User: The target is an HTH cro/C1-type domain-containing protein from Candidatus Peregrinibacteria.

Target: MGILVKKVAKNLKELRKQRGITQEEAADLCEMEYKQYQRYESNTLKDMRLSSIEKLAKGFGIEPSDLFAA

Starting antibody Fv, numbered sequentially along each chain: VH: EVQLVESGGGVVQPGGSLRLSCAASGFTISDDFMHWVRQAPGKGLEWVSVIDPSDDETYYADSVKGRFSISRDDSKNSLYLQMNSLRTEDTALYYCAKDTIYYIEDSGDFDDTMAVWGQGTTVTVSS VL: QSVLTQPPSASGTPGQRVTISCSGSSSNIGRNSVNWYQQLPGTAPKLLIYSNNNRPSGVPDRFSGSKSGTSASLAISGLQSEDEADYYCAAFGSSNADVFGGGTKLTVL

Predicted complex (target, then binder):
């Protein structure tokens, strides 16, 4: 299904825009490849590892649960 | 079975226009990144354009920016490339391609890349 | 974006090992994974290697890839006559644009 991945994508886009940074800058913040980060925002993934979720949360300085918030 | 079939190629004069079509089957075209890639005779591959399925944002190679427009018709499960102000250097075999997502077990990451290609349709721009 | 640089040609004899290099920049290979494509004469490109060193189903294990810094390499061991083809490296670049290498024509002698 991918409902959770869709929520992550939406929340990442909002977090990045609140900081006023590009997808490239957000990828650097999360210490990941630019394409990797861009695809997390693209809502094309069917699944993600929890370790990837932790990496994103660490980069944005939030709790992992915040990536799943409505 | 996942398939892509391009059509709409032909011979046009410089300055002319042409619209290429790519019919998709075996998947829903609005789910994946879709690309156009071209190959001039005797030359290598050149990436042309992509459409992002999440927000329909489009991106282009500098060589075609402002002249080419990628689009998608979900009701026909088809991808298009509108080519305007054509130049002789646009002469090529044009492929459409679909990304496939590969999950990388040892890193927990993924990659997606153009894994499904059509047969191509030929565009010739000559005076 | 930066065009990836490959040697225009390479050759080997059956059974030998051949490598094909691909040189990029920090904006493409330096921060993104490298993919490789095989193009047999008269056919569409076929994905050969993804994410630097992974093979899709159906690609023999004699094909392998590696990446170091801003450069990548495709290795073909146990060279066979059917490996005669054009080979392209590719990577994601800046501004959501993919980039390809210029291609390497491999001849099996």
């Amino acid at each position: 299904m991918g409902i959770l991945v869709k929520k992550v994508a939406k929340n990442l886009k909002e977090l990045r825009k609140q900081r006023g940074i590009t997808q490239e800058e957000a990828a650097d913040l999360c210490e990941m490849e630019y394409k990797q980060y861009q695809r997390y925002e693209s809502n094309t993934l069917k699944d993600m590892r929890l370790s990837s979720i932790e990496k994103l949360a660490k980069g944005f300085g939030i709790e992992p649960s915040d990536l799943f918030a409505a | 079975e996942v398939q892509l079939v391009e059509s709409g190629g032909g011979v046009v004069q410089p300055g002319g226009s042409l619209r290429l079509s790519c019919a998709a089957s075996g998947f829903t075209i609005s789910d994946d990144f879709m690309h156009w890639v071209r190959q001039a005779p005797g030359k290598g591959l050149e990436w042309v354009s992509v459409i992002d399925p999440s927000d329909d944002e489009t991106y282009y190679a500098d060589s075609v920016k402002g002249r080419f427009s990628i689009s998608r018709d979900d009701s026909k499960n088809s991808l298009y490339l509108q080519m305007n102000s054509l130049r002789t250097e646009d002469t090529a075999l044009y492929y459409c391609a679909k990304d496939t997502i590969y999950y990388i077990e040892d890193s927990g990451d993924f990659d997606d890349t153009m894994a499904v290609w059509g047969q191509g349709t030929t565009v010739t721009v000559s005076s | 974006q930066s065009v990836l640089t490959q040697p225009p040609s390479a050759s080997g004899t059956p059974g030998q090992r051949v490598t094909i290099s691909c040189s990029g920049s920090s904006s493409n290979i330096g921060r993104n994974s490298v993919n490789w494509y095989q193009q047999l004469p008269g056919t569409a490109p076929k994905l050969l290697i993804y994410s630097n060193n992974n093979r899709p189903s159906g690609v023999p294990d004699r094909f392998s890839g590696s990446k170091s810094g801003t450069s990548a390499s495709l290795a073909i061991s146990g060279l066979q006559s059917e490996d005669e083809a054009d080979y392209y490296c590719a990577a994601f670049g800046s501004s959501n644009a993919d980039v390809f290498g210029g291609g390497t024509k491999l001849t099996v002698l």

Expert: All structures and outcomes here are computed predictions, not measurements.

User: Does heavy E105D with light F92L favour or disfavour binding?

Expert: It disfavours predicted binding. Heavy D105, in CDR-H3, loses the backbone hydrogen bond to target R49, while light L92 still rests against target Y34 and K35. Two salt bridges disappear elsewhere and two others form, so the cause is unclear.

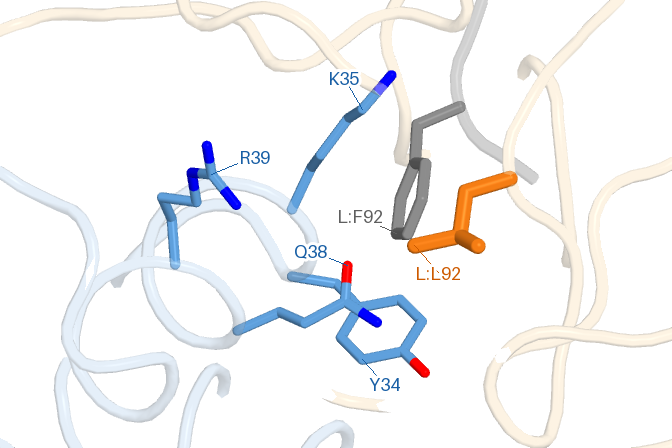
Light F92L near target Y34 and K35, with the old side chain gray, the new one orange and target residues blue. Throughout, dashed lines are the polar contacts of just the one model drawn; the text goes by what most predictions agree on, which may be fewer bonds.

User: Would heavy F33L with heavy D111S make binding worse or better?

Expert: Worse, as modelled. The heavy F33 ring in CDR-H1 covers target R39, S42 and T44, whereas leucine only grazes Q38 and R39. Heavy S111 gives up the salt bridge to target K35. Either loss could matter.

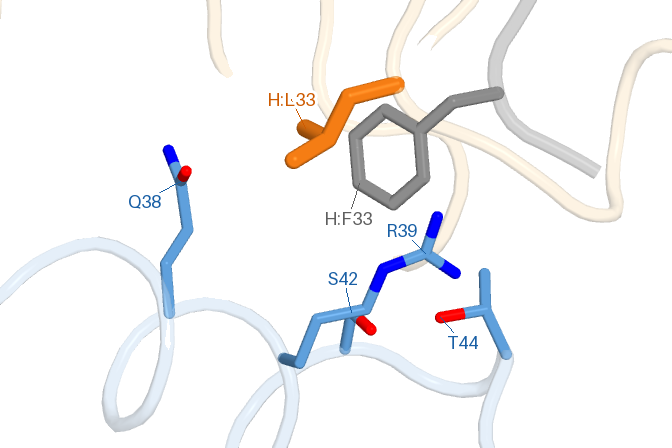
Heavy F33L near target R39, S42 and T44.

User: Might heavy D55W with heavy Y103L alter binding?

Expert: No; predicted binding is similar. Heavy W55 trades a salt bridge with target K13 for packing against A9, K10 and K13 and a hydrogen bond to the E41 backbone. Heavy L103 loses its bond to the target K46 backbone. Gains and losses may cancel.

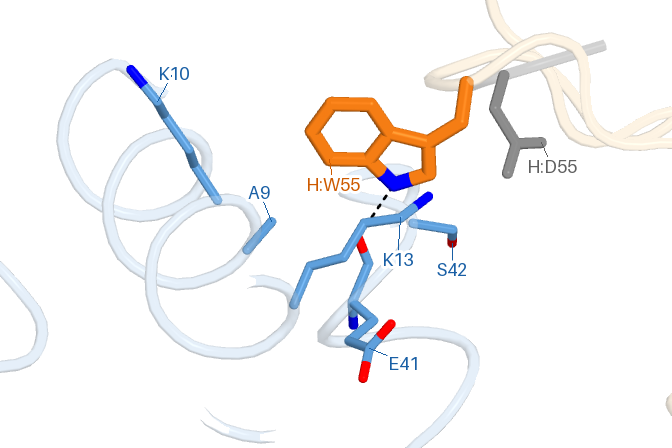
Heavy D55W near target A9, K10, K13 and E41.

User: Consider heavy D112E with light N32Q. Does it raise, lower or preserve binding?

Expert: It lowers predicted binding. Heavy E112 keeps the salt bridge to target R39 but loses the one to K35, and light Q32 no longer bonds to the target K35 backbone. Both side chains grow by one carbon, suggesting that length matters.

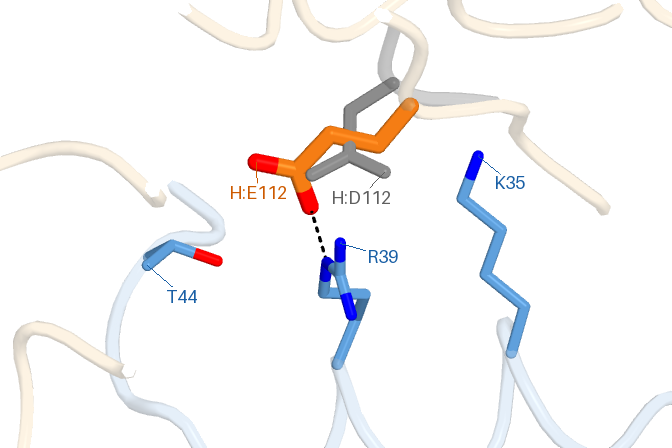
Heavy D112E near target K35 and R39.

User: Label heavy Y103W with heavy D112S as gain, loss or neutral.

Expert: Neutral, by prediction. Heavy W103 leans on target D47 instead of bonding to K46. Heavy S112 forfeits both salt bridges but hydrogen-bonds to target R39, while light D98 pairs with target K35. Charge at heavy 112 therefore seems replaceable.

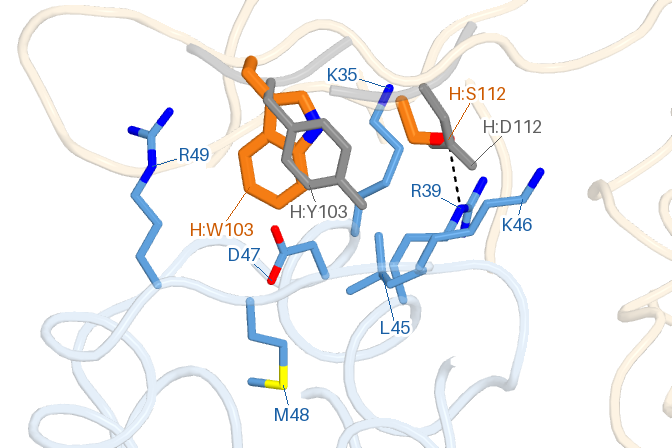
Heavy D112S and Y103W near target K35, R39, K46 and D47.

User: Does heavy P53G with light S95F favour or disfavour binding?

Expert: It disfavours modelled binding. Heavy G53 loses proline's contact with target T44 and may loosen CDR-H2. Light F95 merely brushes target E24 instead of Y34, so its bulk adds little packing.

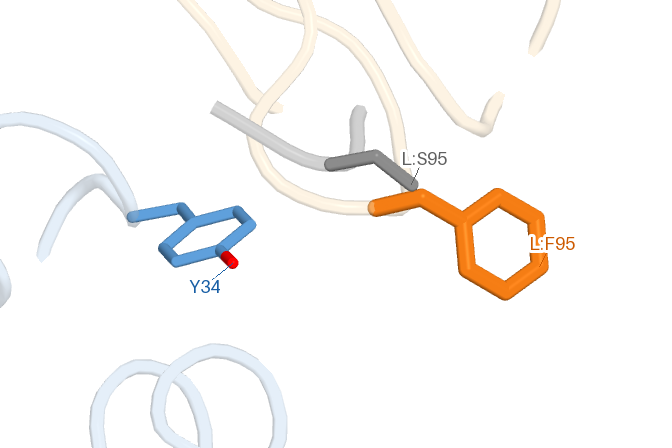
Light S95F near target Y34.

User: Would heavy S107D with light S95G be worse or better?

Expert: Better in predicted binding, and this variant replaces the start as the current lead. Heavy 107 has no stable contact before or after, and light 95 still only skims target Y34. The benefit looks indirect: heavy I104 and D109 gain hydrogen bonds to target R49, although heavy D112 loses its salt bridge to target K35.

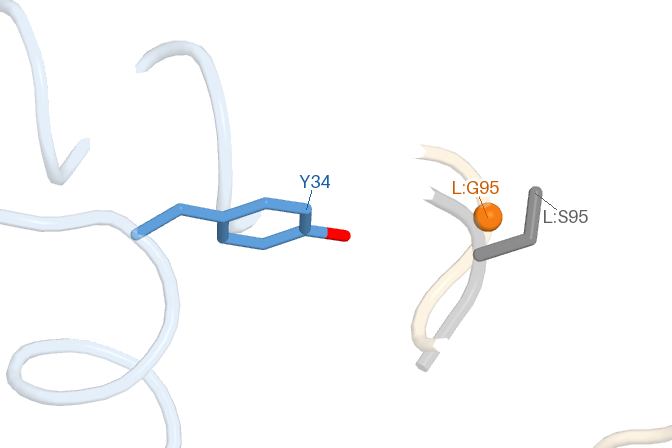
Light S95G near target Y34.

User: Might heavy D31L with heavy I101L alter binding?

Expert: Yes, poorer binding than the current lead is expected. Heavy 31 remains marginal, while heavy L101 keeps target L45 but loses T44. Isoleucine's branching may fit this loop better.

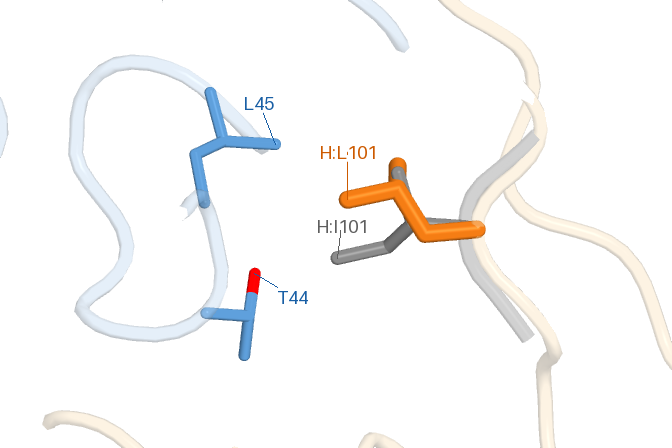
Heavy I101L near target T44 and L45.

User: Consider heavy F110Y with light D98Y. What happens to binding?

Expert: Predicted binding falls sharply. In the current lead, heavy F110 nestles among target Q36, R39, Y40 and L45, and light D98 just reaches target K35. The variant cannot be placed reliably, so its contacts offer no explanation.

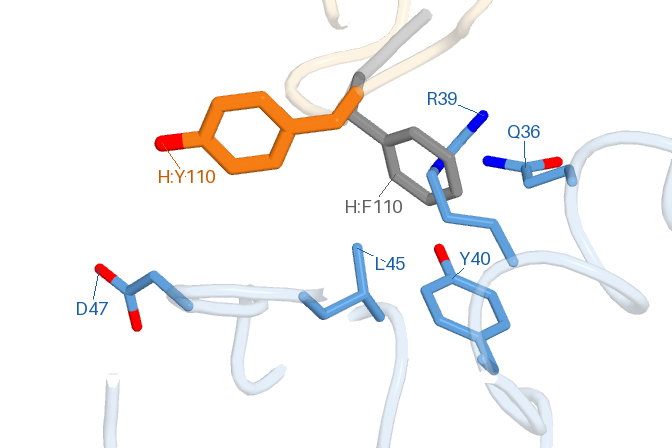
Heavy F110Y with target Q36, R39, Y40 and L45.

User: Is heavy F110M with light R31Y a gain, a loss or neutral?

Expert: A large predicted loss. Heavy M110 loses packing with target Y40 and the backbone bond to Q36. Light Y31 gives up a salt bridge to target E24, though it hydrogen-bonds to E24 and D28. The missing ring at heavy 110 or charge at light 31 could be responsible.

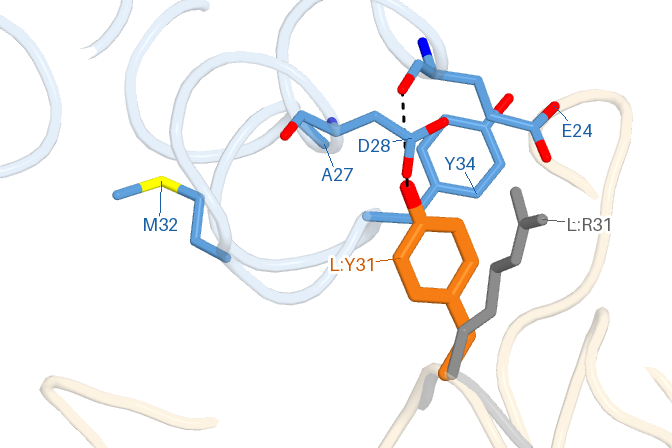
Light R31Y near target E24, D28 and Y34.

User: Does heavy D109E with light N96G favour or disfavour binding?

Expert: It favours predicted binding, and both changes join the current lead. Heavy E109 keeps hydrogen bonds to target Y40, S52 and the R49 backbone and adds packing against M48, plausibly through its longer reach. Light G96 surrenders bonds to target Y34 and Q38, while heavy D111 gains a salt bridge to target K35. Neither change can be credited alone.

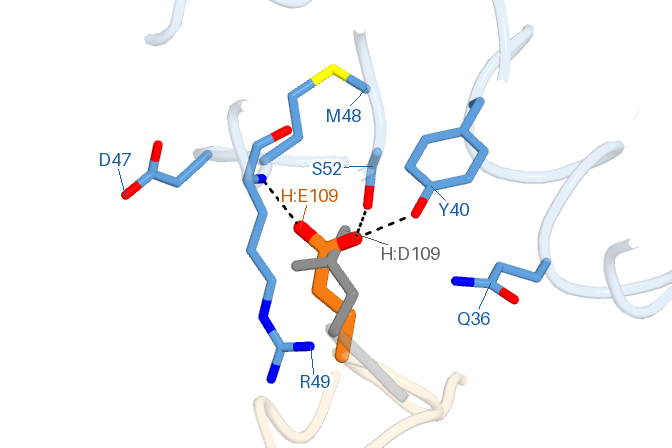
Heavy D109E near target Y40, M48, R49 and S52.

User: Would heavy F33Y with heavy D112E be worse or better?

Expert: Far worse, as computed. Heavy Y33 loses contact with target Q38, while heavy E112 keeps its contacts and adds a hydrogen bond to target T44. These small shifts do not explain so large a drop.

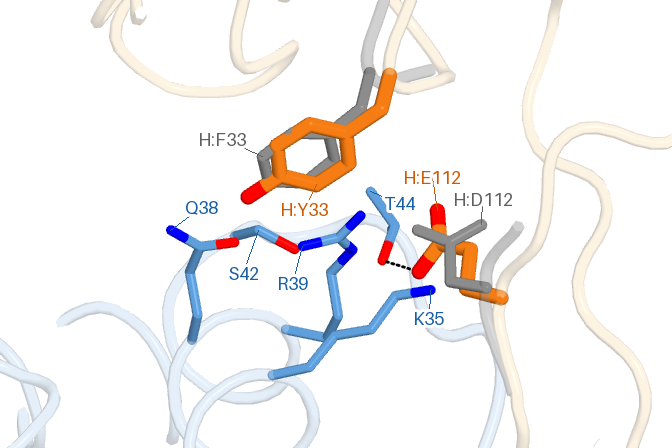
Heavy F33Y and D112E near target Q38, R39 and T44.

User: Might heavy F110E with light F92Y alter binding?

Expert: Yes, much poorer binding is expected. Heavy E110 hydrogen-bonds to target Y40 but no longer packs against Q36, R39 or L45; a carboxylate probably fills this partly nonpolar site badly. Light Y92 retains its packing and adds a bond to target Q38.

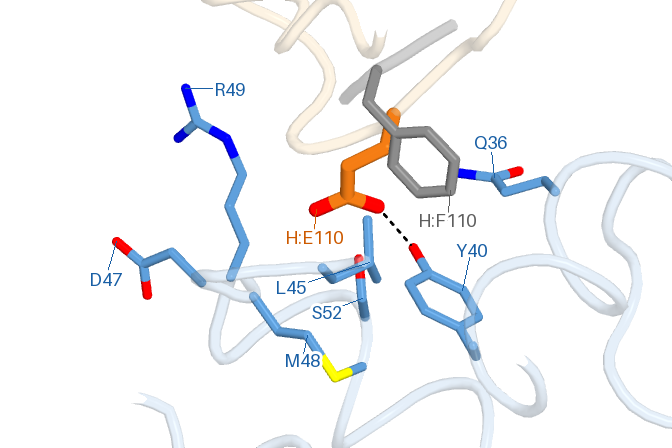
Heavy F110E near target Q36, Y40 and L45.

User: Consider heavy D52Y with heavy T113W. What happens to binding?

Expert: Modelled binding drops greatly. Heavy 52 goes from grazing target S42 to bonding with Q23 and Q38, and heavy 113 loses its faint contact with target K35. CDR-H3 also loses backbone bonds to target R49 and Q36, so the added bulk may displace it.

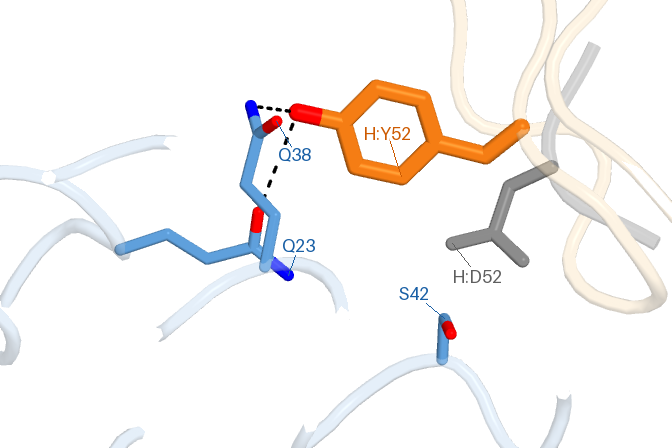
Heavy D52Y near target Q23, Q38 and S42.

User: Label heavy D112Y with light S33A as gain, loss or neutral.

Expert: A large predicted loss. Heavy Y112 loses the salt bridge to target R39 and reaches T44 and L45, perhaps crowding out heavy I101, which loses both contacts. Light A33 drops the backbone bond to target E33.

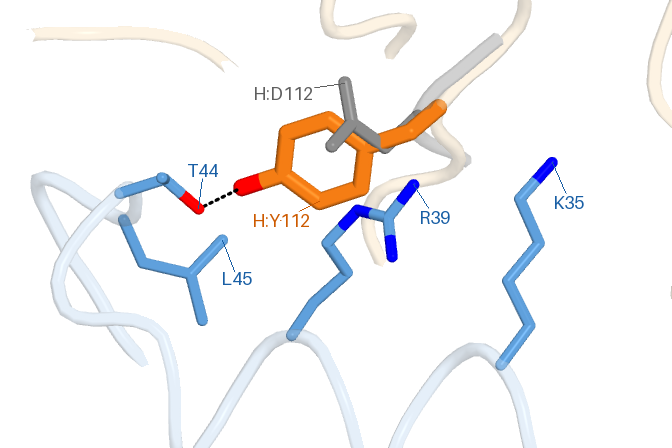
Heavy D112Y near target R39, T44 and L45.

User: Does heavy S54G with heavy D55T favour or disfavour binding?

Expert: Neither, in the prediction, so the current lead stays. Heavy G54 loses packing against target S42 and N43, and heavy T55 loses the salt bridge to target K13. These CDR-H2 contacts appear dispensable.

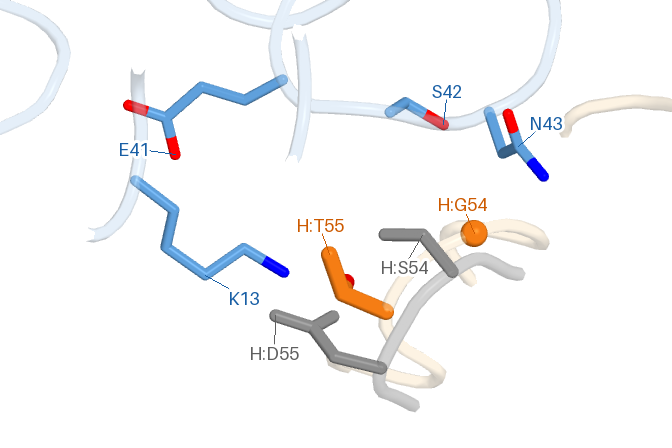
Heavy S54G and D55T near target K13, S42 and N43.

User: Would heavy G108A with light N32D be worse or better?

Expert: Better, as predicted, and both changes are kept. Heavy A108 retains the backbone bond to target Q36. Light 32, only loosely engaged beforehand, now packs against target E33 and Y34 and bonds to the Y34 and K35 backbone. That may outweigh repulsion from nearby target E33.

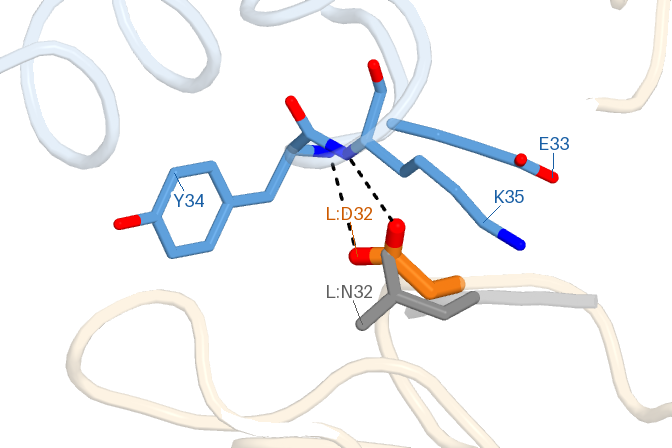
Light N32D near target E33, Y34 and K35.

User: Which design is best overall, and what does this target want?

Expert: The best carries heavy S107D, G108A and D109E with light N32D, S95G and N96G. It is predicted to bind far better than the start, with a confidently modelled interface.

Final design: VH: EVQLVESGGGVVQPGGSLRLSCAASGFTISDDFMHWVRQAPGKGLEWVSVIDPSDDETYYADSVKGRFSISRDDSKNSLYLQMNSLRTEDTALYYCAKDTIYYIEDDAEFDDTMAVWGQGTTVTVSS VL: QSVLTQPPSASGTPGQRVTISCSGSSSNIGRDSVNWYQQLPGTAPKLLIYSNNNRPSGVPDRFSGSKSGTSASLAISGLQSEDEADYYCAAFGSGGADVFGGGTKLTVL

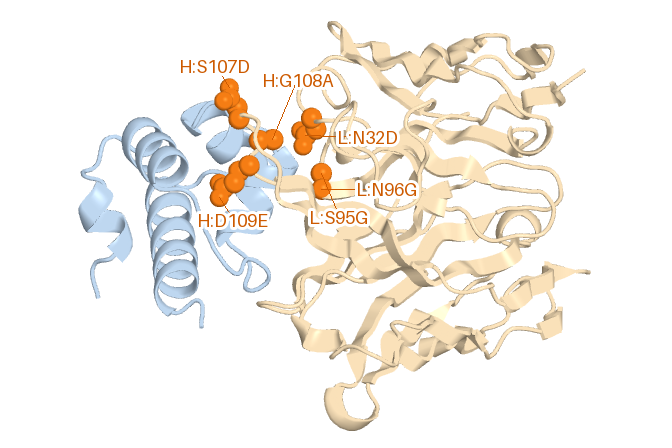
The final complex, with the target pale blue, the binder pale orange and side chains that differ from the start as orange spheres.

Because changes come in pairs, preferences at single positions are inferences. The predictions favour a CDR-H3 built around phenylalanine at heavy 110, set among target Q36, R39, Y40 and L45. Around it they favour glutamate at heavy 109, backbone bonds to target R49, isoleucine at heavy 101, and acidic residues facing target K35 and R39. Heavy 112 does best short, as aspartate or serine.

Elsewhere they favour phenylalanine at heavy 33 and light 92, arginine at light 31 facing target E24, and aspartate at light 32 with glycines at light 95 and 96 around target Y34. Heavy 54, 55 and 103 look tolerant. The predictions argue against replacing heavy F110, lengthening heavy 112, or adding bulk at heavy 52 and 113 together, even when new hydrogen bonds appear.